# Interface variants of a nanobody against an archaeal DUF2203 protein

The target was a DUF2203 domain-containing protein from Archaea.

Target sequence: MTEYPYFDLNTARQLLPWLRNKLSEMKKIKYLTEEALMKGDKEALIQYTIQIDRIVKEITQKGIIIRDPDMGLVDFPAVINNRPAYLCWKIDEKDIEFWHYAEEGFRGRKKINGKEDILALT

Starting nanobody, numbered sequentially along the chain: QVQLVESGGGLVQPGGSLRLSCVASGFNTSGALLMVMGWFRQAPGKEREGLSLIRMDSSNTTSYSDSVKGRFTISRDNAKNTVYLQMNSLKPEDTAVYYCVAGLISIGGLDEYWGQGTQVTVSS

Predicted complex (target, then binder):
């Protein structure tokens, strides 16, 4: 069983179609949860909560960190310039174009410009 | 501790308007996957009825029951964890206790919180 403790740009980008599908599925279940809450349907609420938890686990088991589920913000762990870092992506962004060092967070994210030494997976 | 405090209920003539407010406090939203707030009501001898929900995220997505759609409007104050229900064209059948509700989904499950309720009476 292989966990990916680090991503490079290619391996992270290859997951984007899958990740978009998972976040879209979670968005649909959030809508169904609201509908069930409005109807007082306790059994449906329990089942939708389980489904959301399952989706979150599927994402995190690939090594992806969900930083802000409302914004659809995730971080892919990476090694950039020989330092712990993250490739940073929000669901409204077409592709992965930003990164930050581990200690900087989303506020410190920078656009990828080709000067970065992103440790490649082989 | 979580508290939901409703205000703005009272007596109003048919066709009139009221605005309900709900102030939320004590929520731990760290790690929340979904947070909604909204309004339910319960008339004497009837089951609780969901009226409107609003997402407490940047989308501000709202929903309404068919019984109030077009007459009631939910909104929120982003700075204060406060939601409002603007009730227009009120009818005698809108007479009920109105409850603020909050739903919080996190990895640990779903929590529901309810206010104490505020009476709305529509009487000719």
């Amino acid at each position: 069983m292989t966990e990916y403790p680090y991503f490079d740009l290619n391996t992270a980008r290859q997951l984007l179609p899958w990740l978009r599908n998972k976040l879209s599925e979670m968005k649909k279940i959030k809508y169904l949860t609201e509908e069930a809450l409005m109807k007082g349907d306790k059994e449906a609420l329990i089942q939708y909560t389980i489904q959301i938890d399952r989706i979150v686990k599927e994402i995190t088991q690939k090594g992806i960190i969900i930083r802000d589920p409302d914004m659809g913000l995730v971080d892919f762990p990476a090694v950039i310039n020989n330092r712990p870092a993250y490739l940073c992506w929000k669901i409204d962004e077409k592709d992965i174009e930003f990164w930050h060092y581990a200690e900087e967070g989303f506020r410190g994210r920078k656009k990828i410009n080709g000067k970065e030494d992103i440790l490649a997976l082989t | 501790q979580v508290q939901l405090v409703e205000s703005g209920g009272g007596l109003v003539q048919p066709g009139g308007s009221l605005r309900l407010s709900c102030v939320a406090s004590g929520f731990n939203t760290s790690g929340a996957l979904l947070m909604v707030m909204g309004w339910f009501r319960q008339a004497p001898g009837k089951e609780r009825e969901g009226l409107s929900l609003i997402r407490m995220d940047s989308s501000n997505t709202t929903s309404y029951s068919d019984s109030v759609k077009g007459r009631f409007t939910i909104s929120r104050d982003n700075a204060k964890n406060t939601v409002y229900l603007q009730m227009n064209s009120l009818k005698p059948e809108d007479t009920a206790v109105y409850y603020c509700v909050a739903g919080l989904i996190s990895i640990g499950g779903l929590d529901e919180y309810w206010g104490q309720g505020t009476q709305v009476t529509v009487s000719s």

All structures and changes in binding described here were predicted, not measured.

## CDR2 and the CDR3 flank

Trial 1 made the change T61R in the binder's CDR2 and scored above the start. Threonine had formed no lasting contact, whereas arginine lay against target Y31 and made a salt bridge with target E34. Binder R55 also gained contact with Y31. The longer reach and complementary charge probably suited this helix, and the variant became the running best.

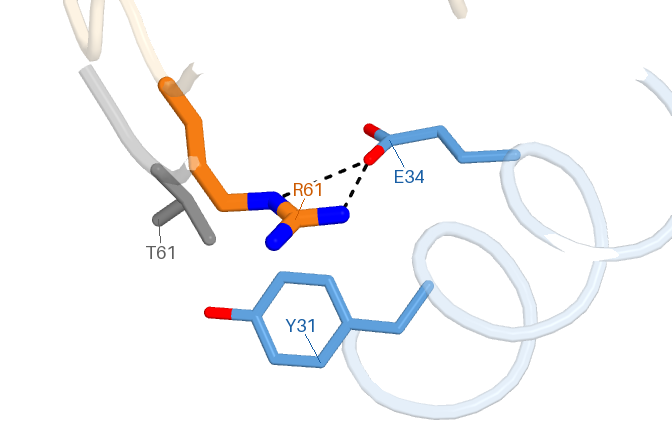
T61R beside target Y31 and E34, with the old side chain in gray, the new one in orange and target residues in blue. Throughout, dashed lines are the polar contacts of just the one model drawn; a bond that most other predictions lack is treated as absent in the text.

Trial 2 combined R55Y with L110Q in CDR3 and came out far behind the running best in the prediction. Binder R55 had rested on target K30, Y31 and E34, forming a salt bridge with E34, while binder L110 had covered target L45. The variant could not be placed reliably, so either loss might have been responsible.

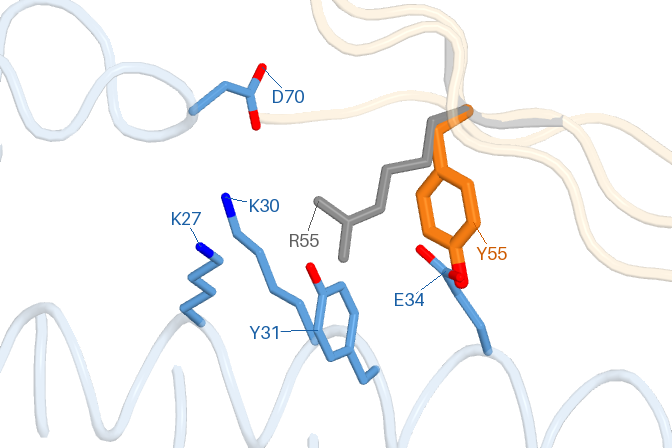
R55Y laid onto the earlier design's pose, with target K27, K30, Y31, E34 and D70.

In trial 3, R55K with R61N was predicted to be very harmful. Both binder arginines that paired with target E34 were replaced, and no dependable binding geometry emerged. Keeping a positive charge at position 55 did not suffice in this combination, although the two changes could not be judged separately.

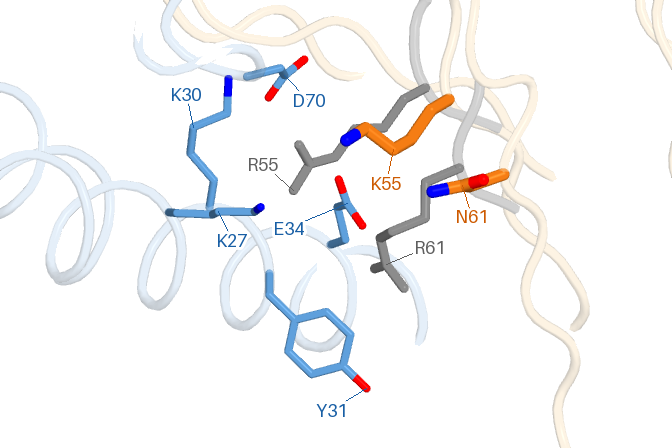
R55K and R61N with target K27, K30, Y31, E34 and D70.

Trial 4, S58E in CDR2 with I107N in CDR3, scored about level with the running best and was not kept. Binder S58 had only grazed target D70 and M71, and glutamate found no steady partner. Binder I107 had brushed target D53 and V56, asparagine brushed only D53, and binder I105 gained contact with target I52. Both changed positions appeared peripheral in this design.

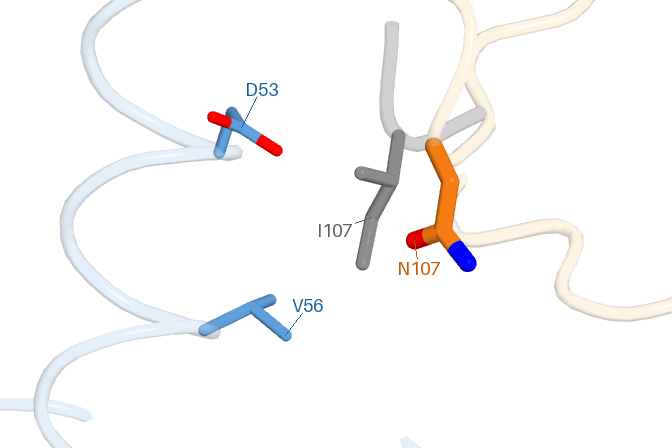
I107N with target D53 and V56.

R61D, in trial 5, was far inferior by the score. The arginine's contacts with target Y31 and E34 gave way to an uncertain placement of the binder. Aspartate was probably too short to cover the tyrosine, and its negative charge would be expected to repel the glutamate.

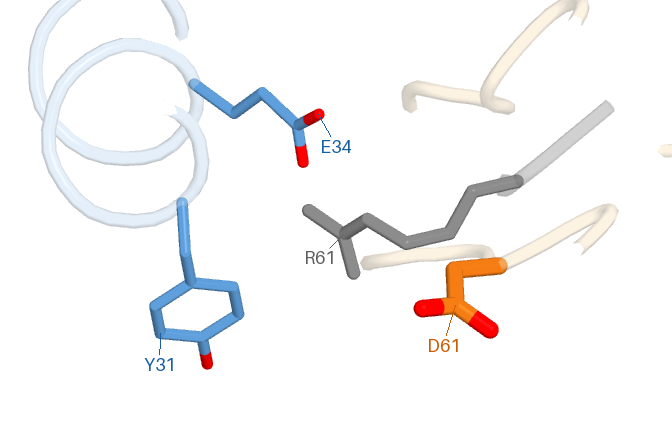
R61D with target Y31 and E34.

Trial 6 introduced R55H alone and scored far below the running best. Again no convincing complex was modelled, but here position 55 was isolated. Histidine, shorter and mostly neutral, presumably could not replace the salt bridge to target E34. Arginine seemed valuable despite lying near the like charge of target K30.

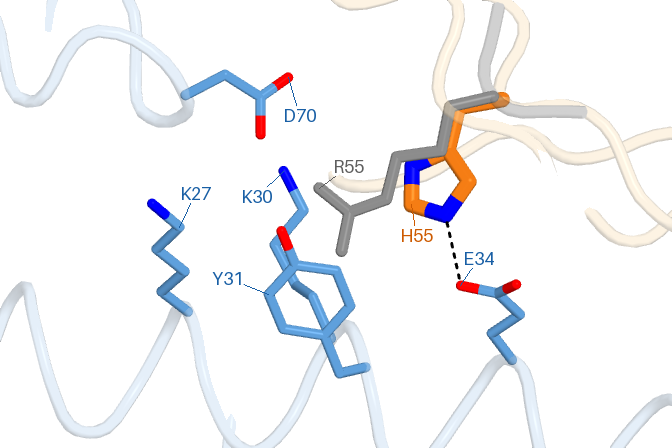
R55H with target K27, K30, Y31, E34 and D70.

Trial 7 paired R55W with S58P and also came out far behind in the prediction, with no well-defined binding mode. Tryptophan offered bulk but no charge for target E34. Proline, replacing a serine at the edge of target D70 and M71, might additionally have constrained CDR2. The running best still carried only T61R.

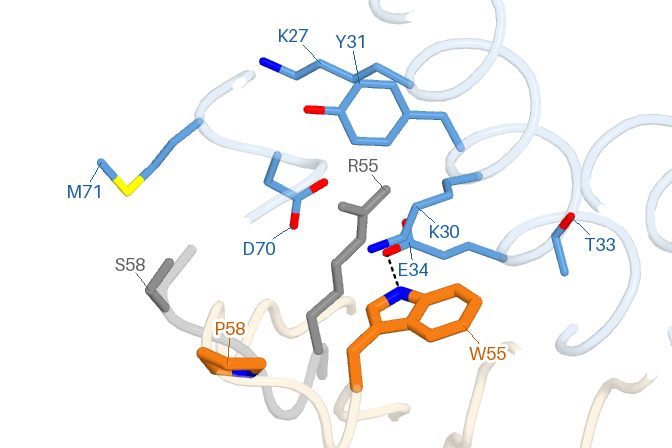
R55W and S58P with target K27, K30, Y31, T33, E34, D70 and M71.

In trial 8, R61H with G109R in CDR3 was superior by the score, and both changes were carried forward. Histidine stayed against target Y31 and replaced the salt bridge to target E34 with a hydrogen bond, while binder R55 lost contact with Y31. Binder R109, like the glycine before it, only skimmed target T49. These contacts did not explain the gain, and neither change could be credited alone.

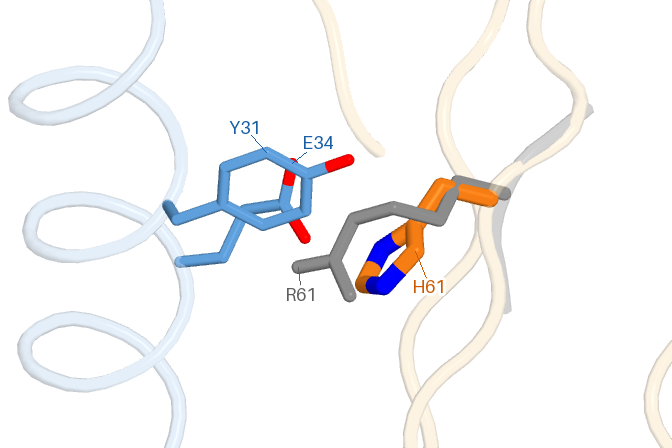
R61H with target Y31 and E34.

## The nonpolar surface around target L37 and I52

Trial 9 introduced G103L in CDR3, which was predicted to be helpful and joined the running best. Glycine had scarcely reached target L37, whereas leucine packed against both target L37 and L45, probably filling a hydrophobic gap between them. Nearby, binder V36 shifted from target E34 to L37, binder F40 gained L37, binder E112 lost it, and binder I105 met target T49.

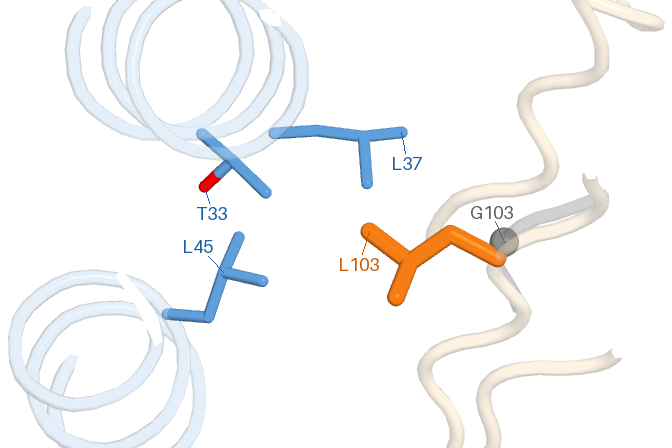
G103L with target T33, L37 and L45.

V36L in CDR1, trial 10, was predicted to be harmless but brought no advantage, so valine stayed. Leucine kept the contact with target L37 and added one with target E34. The smaller side chain apparently already supplied the useful packing.

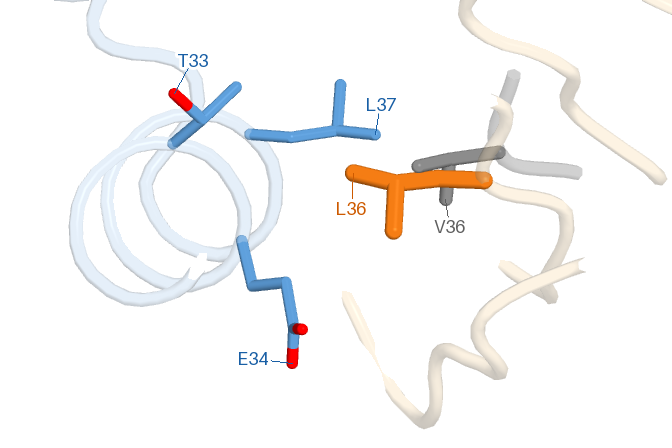
V36L with target T33, E34 and L37.

Trial 11 combined L33W in CDR1 with I105L in CDR3 and scored far below the running best. Tryptophan kept the backbone hydrogen bond to target K30 and the contact with target I52, but lost target V56. Binder L105 retained target T49 but lost I52. Binder V36, L103 and L110 also parted from target L37, L45 and I46, respectively, although binder I107 gained target D53. Both replacements were hydrophobic, which suggested a problem of shape.

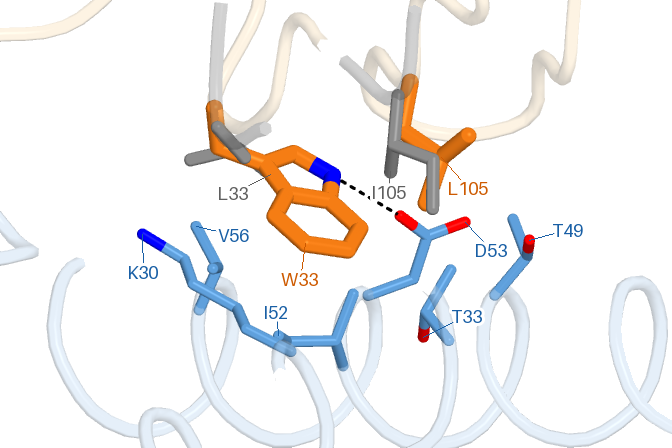
L33W and I105L with target K30, T33, T49, I52, D53 and V56.

In trial 12, L53Q in CDR2 came out about even in the prediction and was not adopted. Leucine had touched target E34, L37 and M38. Glutamine kept E34 and M38 and formed a hydrogen bond to the E34 backbone, perhaps offsetting the L37 contact that both it and binder framework residue F40 lost.

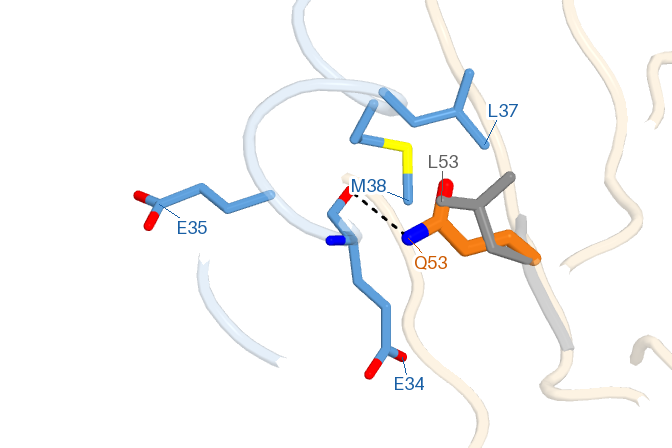
L53Q with target E34, E35, L37 and M38.

## The target helix around K30 and the charged rim

Trial 13, L34S in CDR1 with E112Y in CDR3, was far inferior by the score. Binder L34 had spanned target K30 and T33, but serine reached only K30. Tyrosine left just a glancing contact where binder E112 had formed a salt bridge with target K42. Elsewhere, binder V36 lost target L37, binder R55 lost target K30, and binder H61 lost its hydrogen bond to target E34. The cost could not be assigned to either change alone.

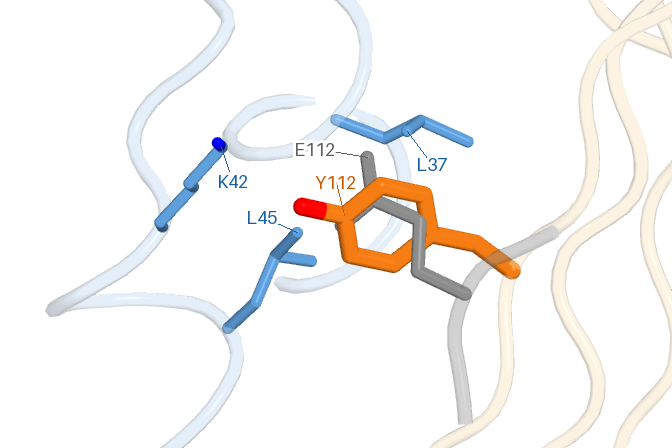
E112Y with target L37, K42 and L45.

Trial 14 made the single change L34Q and scored below the running best. Glutamine formed hydrogen bonds to target T33, E34 and the K30 backbone, but gave up leucine's packing against T33. The neighboring losses of trial 13 recurred, while binder V36, R55 and I105 gained target E34, Y31 and T33, respectively. The new hydrogen bonds probably did not repay the cost of removing a polar amide from water at a site suited to leucine.

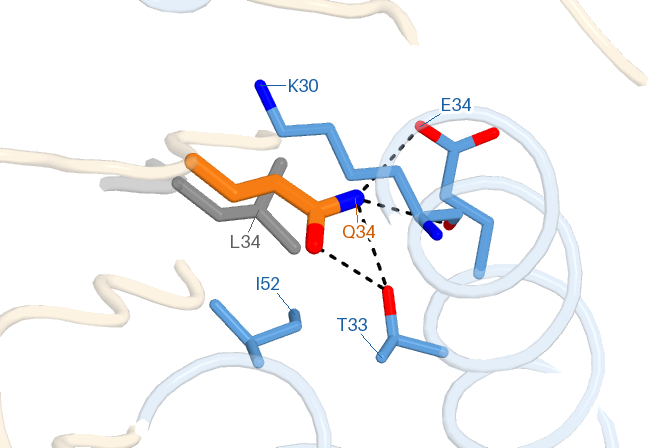
L34Q with target K30, T33, E34 and I52.

H61Y, in trial 15, was about equal by the score, and histidine was retained. Tyrosine lay against target Y31 and E34 without the hydrogen bond. Binder L33 gained target P69, binder V36 moved from target L37 to E34, and binder R55 lost target K30. Reaching target Y31 thus seemed more important at position 61 than any particular polar bond.

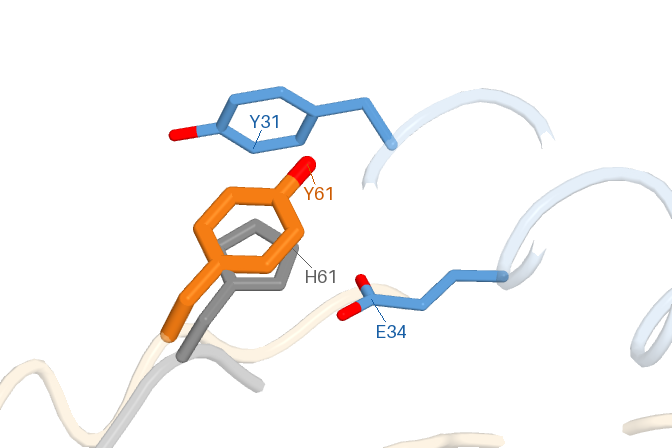
H61Y with target Y31 and E34.

Trial 16 joined D57N in CDR2 with L110F in CDR3 and came out behind in the prediction. Asparagine kept contact with target D70 while removing a like-charge pairing. Phenylalanine held target L45 and T49 but lost I46, and binder L103 lost target L45. Binder L33, V36 and R55 shifted as in trial 15. Poorer CDR3 packing may have outweighed any electrostatic relief, though neither change was tested alone.

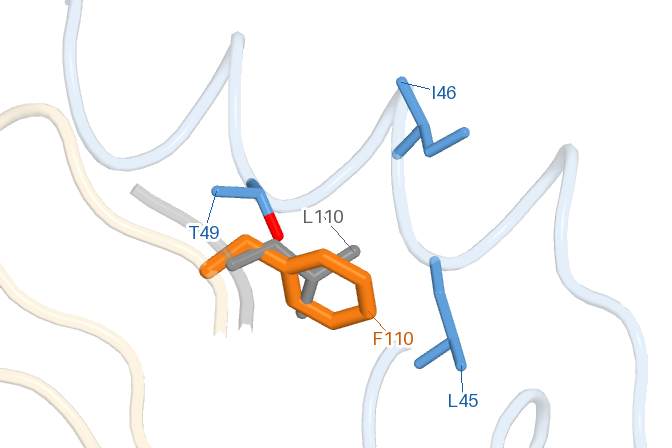
L110F with target L45, I46 and T49.

## The interface as a whole

The best design overall came from trial 9 and differed from the start by T61H, G103L and G109R. It scored far above the start, and its interface was predicted with confidence.

Final sequence: QVQLVESGGGLVQPGGSLRLSCVASGFNTSGALLMVMGWFRQAPGKEREGLSLIRMDSSNHTSYSDSVKGRFTISRDNAKNTVYLQMNSLKPEDTAVYYCVALLISIGRLDEYWGQGTQVTVSS

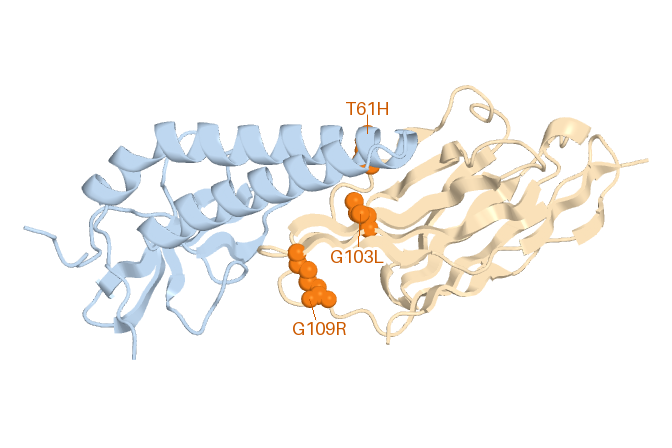
The whole final complex, with the target in pale blue, the binder in pale orange and side chains that differ from the start as orange spheres.

The predictions favored a binder that engaged target E34 and Y31 through CDR2. Binder position 55 called for arginine, which in the final model formed salt bridges with target E34 and D70; every variant lacking it fell far behind. Position 61 suited a side chain large enough to reach Y31, whether arginine, histidine or tyrosine.

Across the helices, the predictions favored aliphatic side chains: binder L103 against target L37 and L45, and binder L34 against target K30 and T33. Paired changes gave less direct support for keeping binder L33, I105 and L110 on the target surface from L45 to V56, and binder E112 opposite target K42. Binder positions 36, 53, 58 and 107 tolerated the replacements tried. The predictions argued against an acid at binder position 61, a polar residue at 34 and, more tentatively, bulky aromatics in place of the leucines at 33 and 110.